# Tuning a nanobody against a CopG family regulator

The starting design was a 125-residue nanobody directed at a CopG family transcriptional regulator. It had no well-defined position on the target, so none of its contacts could be trusted. All structures and binding effects described here were computed, not measured in a laboratory.

Target sequence: MNRKIGIVGIIVAERNKNAPLVNQILSEHAEIILARMGIPQKETDTGFISLFVEGNTDRIGSLTGKLGMIKGVTVKSLLISEKEKK

Starting nanobody: QVQLVETGGGLVQTGGSLRLSCKASGRTFTILISGWFRQAPGKERDFVAKIYVLSGRLTYADSVKGRFTISRDNASNMVYLLMNNLKPEDTAVYYCAAVVSPRINPYVELIKKYWGQGTQVTVSS

Predicted complex (target, then binder):
Amino acid sequence: MNRKIGIVGIIVAERNKNAPLVNQILSEHAEIILARMGIPQKETDTGFISLFVEGNTDRIGSLTGKLGMIKGVTVKSLLISEKEKK
Amino acid sequence: QVQLVETGGGLVQTGGSLRLSCKASGRTFTILISGWFRQAPGKERDFVAKIYVLSGRLTYADSVKGRFTISRDNASNMVYLLMNNLKPEDTAVYYCAAVVSPRINPYVELIKKYWGQGTQVTVSS
Repeated sequence: MNRKIGIVGIIVAERNKNAPLVNQILSEHAEIILARMGIPQKETDTGFISLFVEGNTDRIGSLTGKLGMIKGVTVKSLLISEKEKK
Repeated sequence: QVQLVETGGGLVQTGGSLRLSCKASGRTFTILISGWFRQAPGKERDFVAKIYVLSGRLTYADSVKGRFTISRDNASNMVYLLMNNLKPEDTAVYYCAAVVSPRINPYVELIKKYWGQGTQVTVSS
């Protein structure tokens, strides 16, 4: 099992419109999210979200891919491979 | 902190049915995913079923599809596993699990997994 650990940065434009779907996607991937921080910028209706993630490549790719399909949502990740441990 | 307590295990004959229950209790928390795992003697803990609370989506291990049903009562924080057509290979300790967001402050959430103590299910021939 290939495990990755790292961070995912998310910029959510049109936050009032996009936040419900972004939050649904995050909740469905909660098992690979160790922590998240969210900061709204009300002046521009924008949200900034950072995640610490740990999981297999398929699950992290599902998270970033689904978020990236939303118009107005930008996603970047920095991931490092690690040996599997329990 | 969140505590999970399983009930409903026991001895049943092949072809029989059992319903497991899991109660989540504790201080302020939001459950994001509820699930069931099982561990047979000498084996690692295996996935059985889970439910994603916000969407209602269900996922099952291939070995239990069509026989087991997971369900959840959000009002009481109860999670159930209805096990039909039980087979000897279903014998295991069954663990309730939850992925939880205990809110730290308005900006930061840690995501934690909690496990119950387990309940024994024994399927005799």

Residues are numbered sequentially along each chain, not by an antibody scheme. All replacements were in the nanobody's binding loops, CDR1 to CDR3. Each variant was built on and compared with the template, the best design up to that point.

## 1. V108W and K113R

For this binder, V108W with K113R was predicted to hinder binding. The replacements added a bulky ring to CDR3 and exchanged one positive side chain for another. The pose remained uncertain, and the starting design stayed the template.

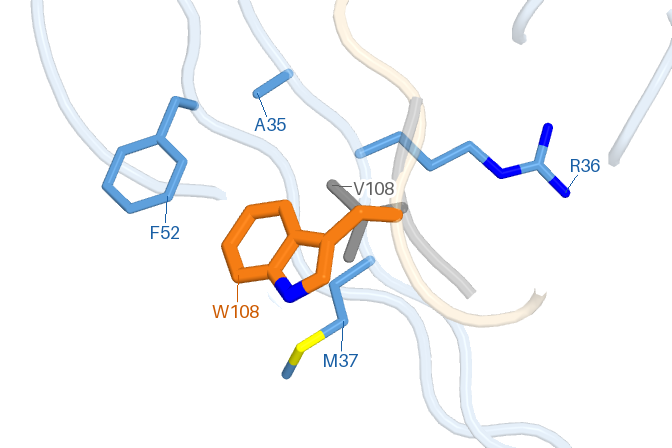
V108W near target A35, R36, M37 and F52, with the old side chain gray, the new one orange and target residues blue. Only one of the repeated predictions is pictured each time, with dashes for its possible hydrogen bonds; the text follows the consensus of the predictions, so the two can differ.

## 2. L54F, V108L and I111V

For the L54F, V108L and I111V variant, predicted affinity fell relative to the template. These replacements resized hydrophobic side chains in CDR2 and CDR3, but produced no reliable contacts.

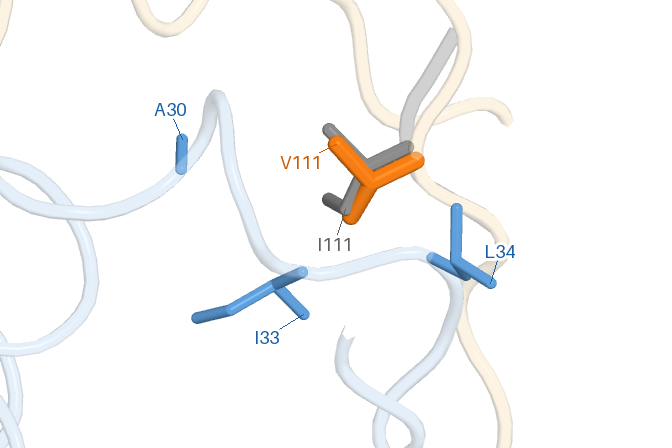
I111V near target A30, I33 and L34.

## 3. Y52R, Y107W and I111R

With Y52R, Y107W and I111R, the binder was predicted to bind less readily. CDR2 and CDR3 each gained a positive charge, and one ring grew. Charges are costly to bury without partners, although no dependable pose showed whether that applied here.

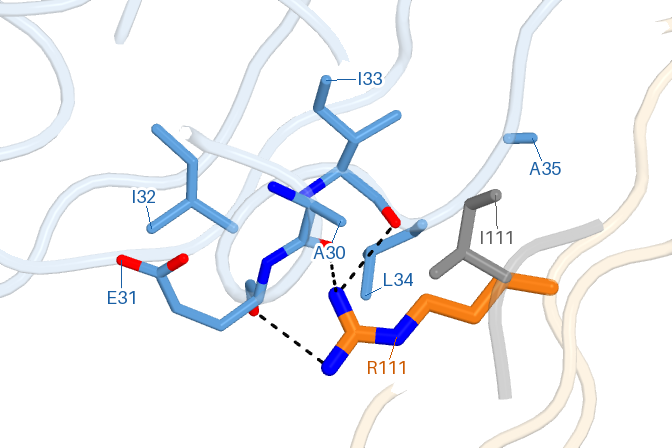
I111R beside target residues A30 through A35.

## 4. L32T, Y52E and V99S

After L32T, Y52E and V99S, computed affinity was lower. Each of the three loops traded nonpolar surface for a polar or charged group, and the binder still found no settled position.

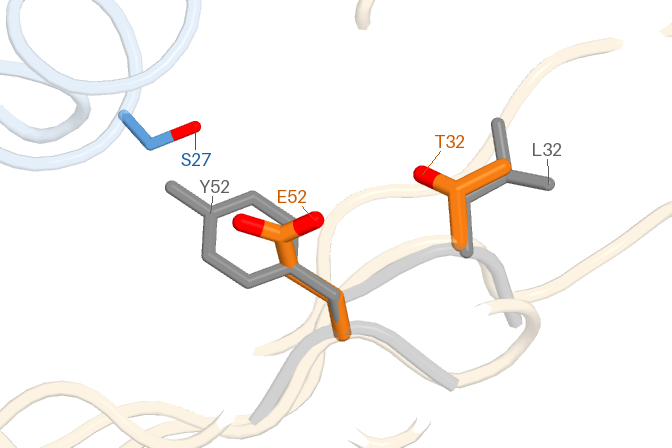
Y52E and L32T with target S27, the old binder overlaid on the new pose.

## 5. I33E, Y107S and E109P

Set against the template, the I33E, Y107S and E109P variant was predicted to bind more weakly. CDR1 gained a charge, while CDR3 lost a ring and acquired a proline, which cannot donate a backbone hydrogen bond. The uncertain pose left the cause open.

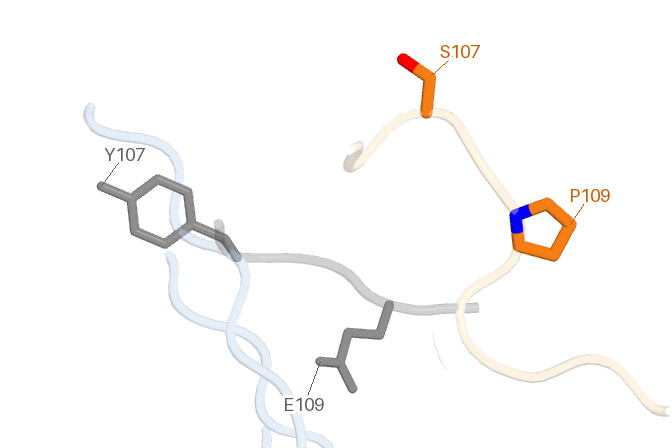
Y107S and E109P, the old binder overlaid on the new pose, with no target residue close enough to draw.

## 6. I33F, L54V and Y107D

In the I33F, L54V and Y107D variant, predicted recognition of the target was poorer. An aromatic ring entered CDR1, a CDR2 side chain shrank and CDR3 became more acidic, without any credible interface emerging.

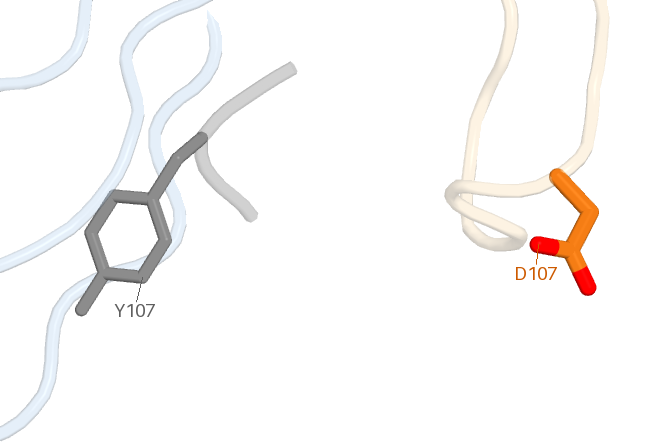
Y107D, the old binder overlaid on the new pose, with no target residue within drawing range.

## 7. E109Y, L110Q and I111V

Together, E109Y, L110Q and I111V were predicted to hinder binding. This stretch of CDR3 lost its negative charge and some aliphatic bulk. No trustworthy contacts were available to explain the decline.

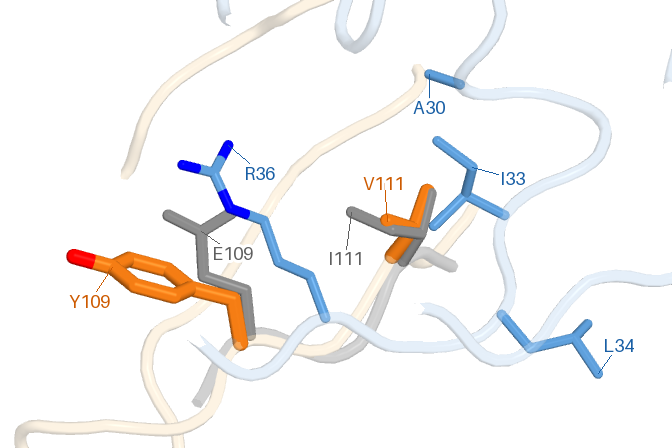
I111V and E109Y near target A30, I33, L34 and R36.

## 8. S55Y and R57M

For the S55Y and R57M variant, modelled affinity dropped below the template's. CDR2 exchanged a small hydroxyl side chain for a large one and gave up a positive charge. Its placement remained unresolved.

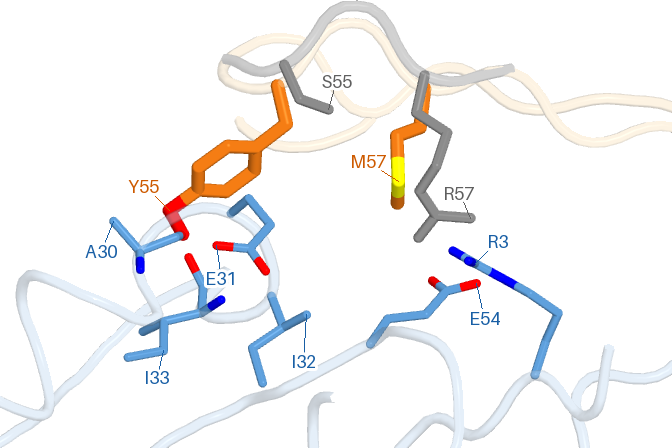
S55Y and R57M with target R3, A30 through I33 and E54, the old binder overlaid on the new pose.

## 9. E109Q

Carrying E109Q, the binder was expected to bind about as before. Glutamine kept the shape of this CDR3 glutamate without its charge. That alone did not settle the pose, and the template was unchanged.

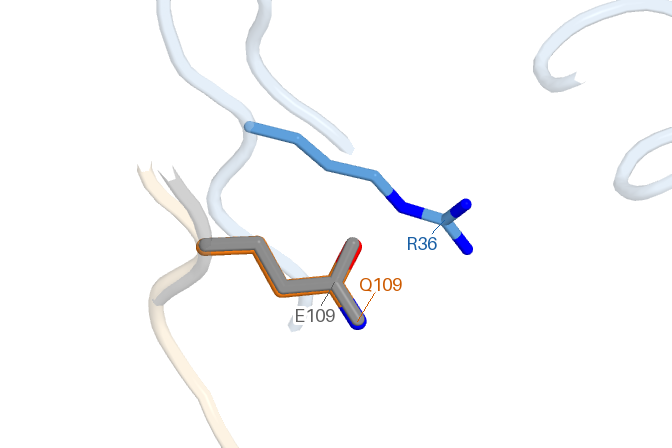
E109Q beside target R36.

## 10. Y52D, L54H and L110I

After Y52D, L54H and L110I, predicted affinity was lower. CDR2 became more polar, and a CDR3 side chain changed its branching. The pose was too doubtful to single out any one replacement.

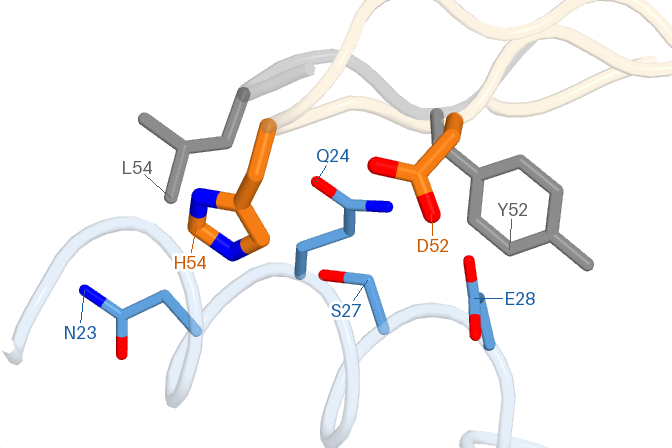
Y52D and L54H with target N23, Q24, S27 and E28, the old binder overlaid on the new pose.

## 11. R57Y, Y107W and V108I

The R57Y, Y107W and V108I variant was computed to bind more weakly than the template. Removing a CDR2 charge while enlarging neighboring CDR3 side chains did not anchor the binder.

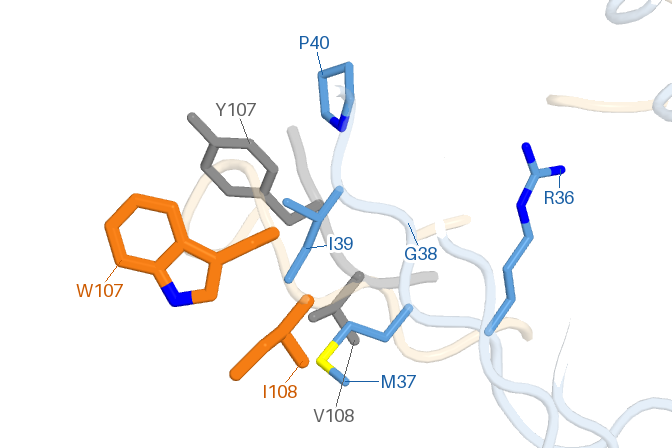
Y107W and V108I along target residues R36 through P40.

## 12. Y107F, L110G and K113T

In the Y107F, L110G and K113T variant, modelled recognition was poorer. CDR3 lost a hydroxyl, a hydrophobic side chain and a charge. Glycine may have loosened the loop, but there was no firm pose to support that idea.

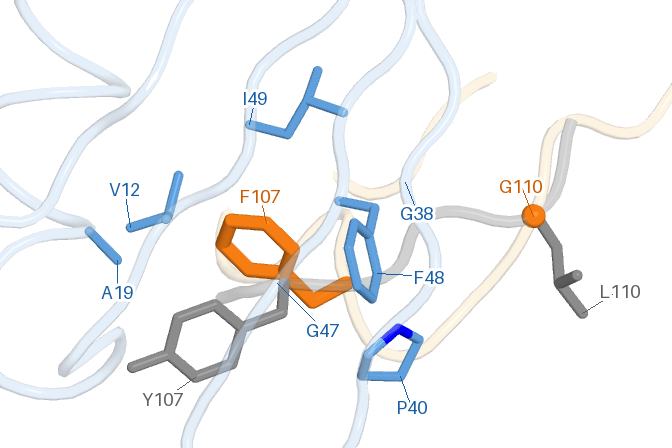
Y107F and L110G with target residues including G38, P40, F48 and I49, the old binder overlaid on the new pose.

## 13. L32N

For this binder, L32N was predicted to help binding, and it gave a well-defined pose. Where L32 in CDR1 had no reliable contacts, N32 formed a hydrogen bond with target S27 and lay against S27 and A30, both helical residues.

Asparagine is similar in size to leucine, but its amide can pair with a polar partner, which probably helped fix the binder's position. Threonine had been tried here in variant 4, though its companion replacements prevented a fair comparison. The L32N variant became the template.

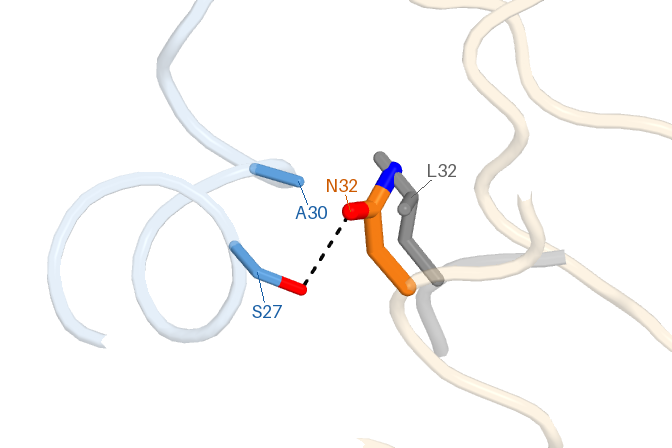
L32N beside target S27 and A30.

## 14. Y52F, L54I and E109Q

For the Y52F, L54I and E109Q variant, predicted affinity rose relative to the template. The replaced residues kept their partners. In CDR2, F52 rested on target E28 and I54 on target Q24 and S27. In CDR3, Q109 retained a backbone-to-backbone hydrogen bond with target R36. Elsewhere, binder L110 lost its packing against target A35.

These contacts did not explain the gain. Subtler changes in fit may have mattered, and E109Q had been neutral alone, albeit on a template without a settled pose. All three replacements were carried forward.

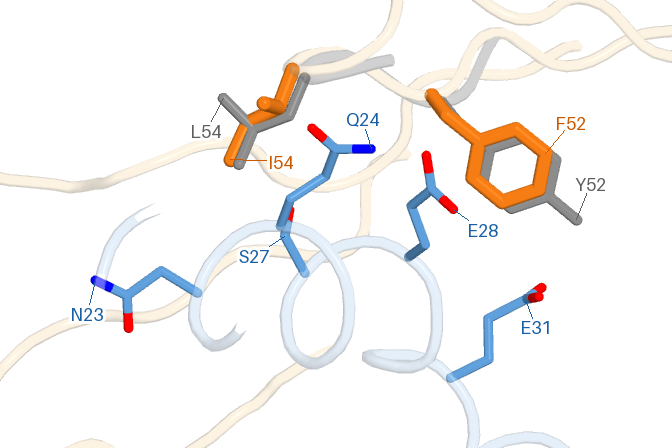
L54I and Y52F with target N23, Q24, S27, E28 and E31.

## 15. R103Y

With R103Y, the binder was predicted to bind less readily. Neither arginine nor tyrosine at this CDR3 position touched the target consistently, so any effect was presumably indirect, through loop shape or overall charge. R103 was kept.

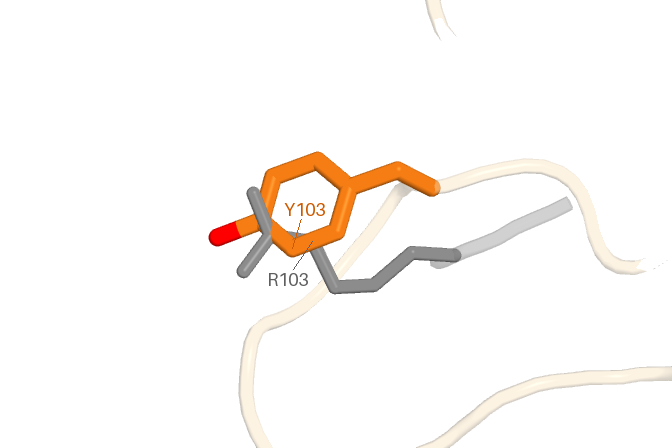
R103Y, with no target residue near enough to be shown.

## 16. V99I and P102L

After V99I and P102L, computed affinity was much higher. In CDR3, V99 had packed against target A30, and the longer I99 reached E31 as well. Position 102 made no lasting contact with either side chain.

The extra carbon of isoleucine may have filled space against the helix, while removing proline may have let the loop settle differently. Neither was tested alone, so the credit could not be divided. Both entered the template.

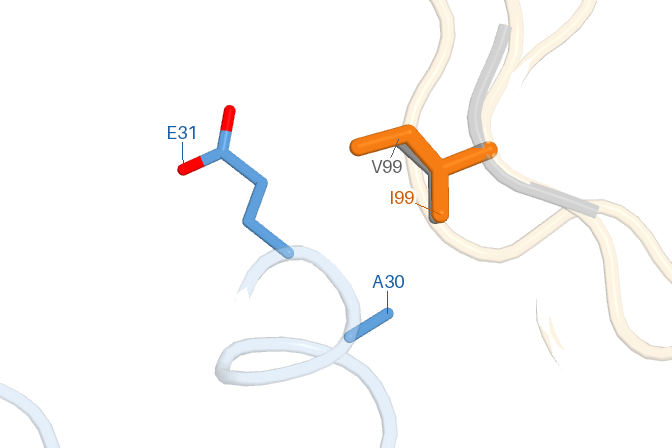
V99I beside target A30 and E31.

## 17. F52I, Y107G and I111F

Against the template, the F52I, Y107G and I111F variant was predicted to bind far more weakly. Yet I52 still touched target E28, and G107 kept the backbone hydrogen bond to target G38. Like I111, F111 packed against target A30, I33, L34 and A35 and bonded to the L34 backbone. The visible loss was the hydrogen bond from binder S55 to target E28.

Keeping the same partners does not guarantee the same fit. Glycine may have made CDR3 too flexible, or moving aromatic bulk from position 52 to 111 may have spoiled the packing. The variant was discarded.

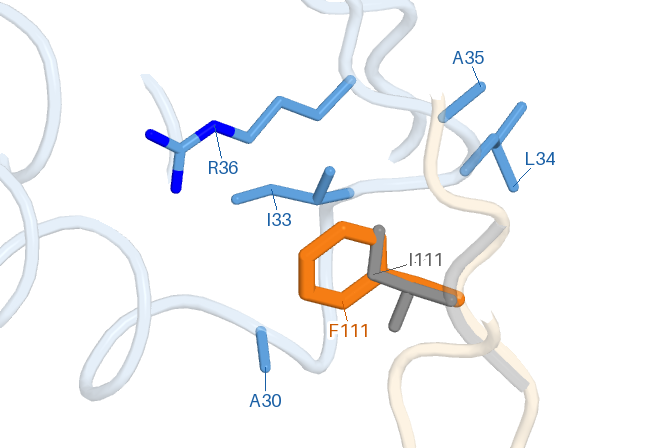
I111F with target A30, I33, L34, A35 and R36.

## 18. I111L

In the I111L variant, predicted recognition was essentially intact. Leucine preserved the packing against target A30, I33, L34 and A35, along with the backbone bond to L34. This largely hydrophobic patch apparently accepted either branching pattern. With no clear gain, I111 stayed.

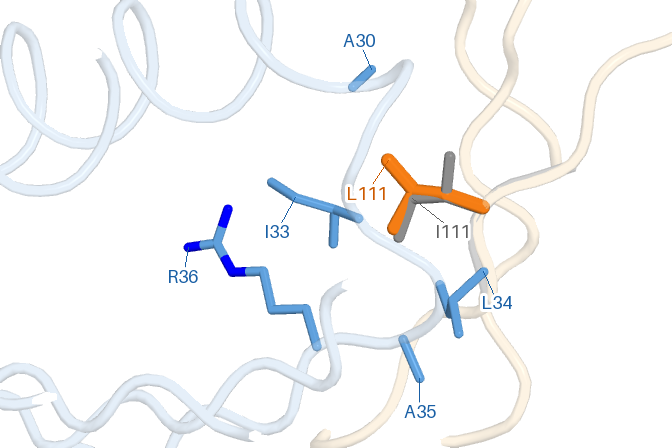
I111L with target A30, I33, L34, A35 and R36.

## 19. S55A

For this binder, S55A was predicted to be roughly binding-neutral. The CDR2 serine had formed a hydrogen bond with target E28, whereas alanine only grazed Q24 and E28. The bond therefore seemed dispensable, perhaps because water could replace it, and its loss alone was unlikely to explain variant 17. The template kept S55.

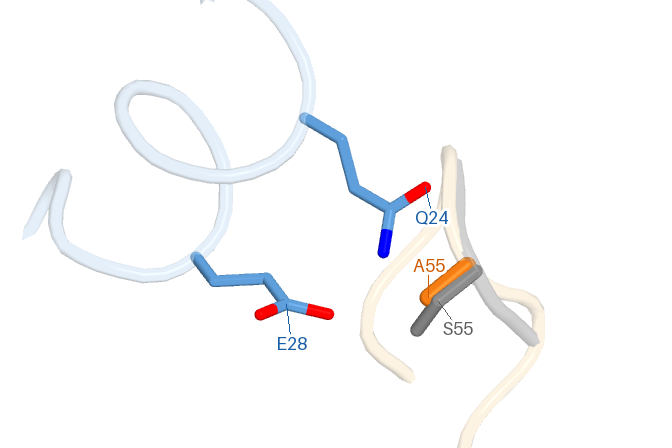
S55A near target Q24 and E28.

## The best design

Variant 16 was the best overall, carrying L32N, Y52F, L54I, V99I, P102L and E109Q. It had a confidently modelled interface and was predicted to bind far better than the starting design.

Final nanobody: QVQLVETGGGLVQTGGSLRLSCKASGRTFTINISGWFRQAPGKERDFVAKIFVISGRLTYADSVKGRFTISRDNASNMVYLLMNNLKPEDTAVYYCAAIVSLRINPYVQLIKKYWGQGTQVTVSS

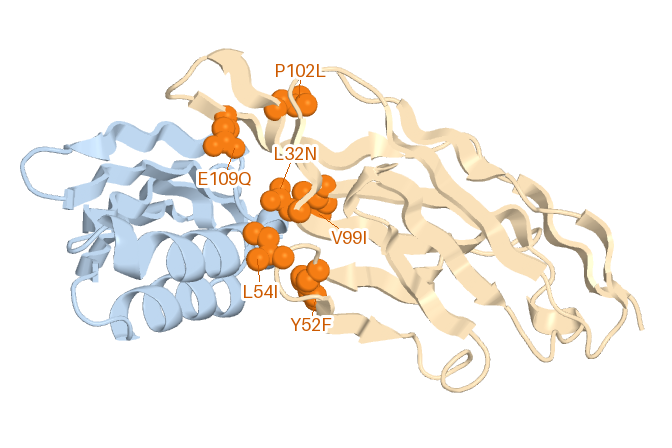
The final complex, with the target pale blue, the binder pale orange and side chains that differ from the start as orange spheres.

## What this target wants from a binder

The predictions favored a binder that covered the target's helical face from Q24 to E31 and ran alongside its strand from L34 to G38.

On the helix, the best-supported choice was asparagine at binder position 32, hydrogen bonding to target S27. Hydrophobic F52, I54 and I99 supplied the packing, though each arrived with other replacements, as did the non-contacting L102. Binder R57 formed a salt bridge with target E28, while position 55 could be serine or alanine.

Along the strand, binder Y107, Q109 and I111 made backbone hydrogen bonds with target G38, R36 and L34, respectively, and binder V108 packed against target M37. Position 111 suited a medium-sized aliphatic side chain, either isoleucine or leucine.

The predictions disfavored tyrosine in place of R103, despite its lack of steady contact, and strongly disfavored combining F52I, Y107G and I111F. They also argued for caution with charges at 52, removal of R57, and replacement of Y107 or V108, although that evidence came from combined replacements, mostly in designs without a reliable pose.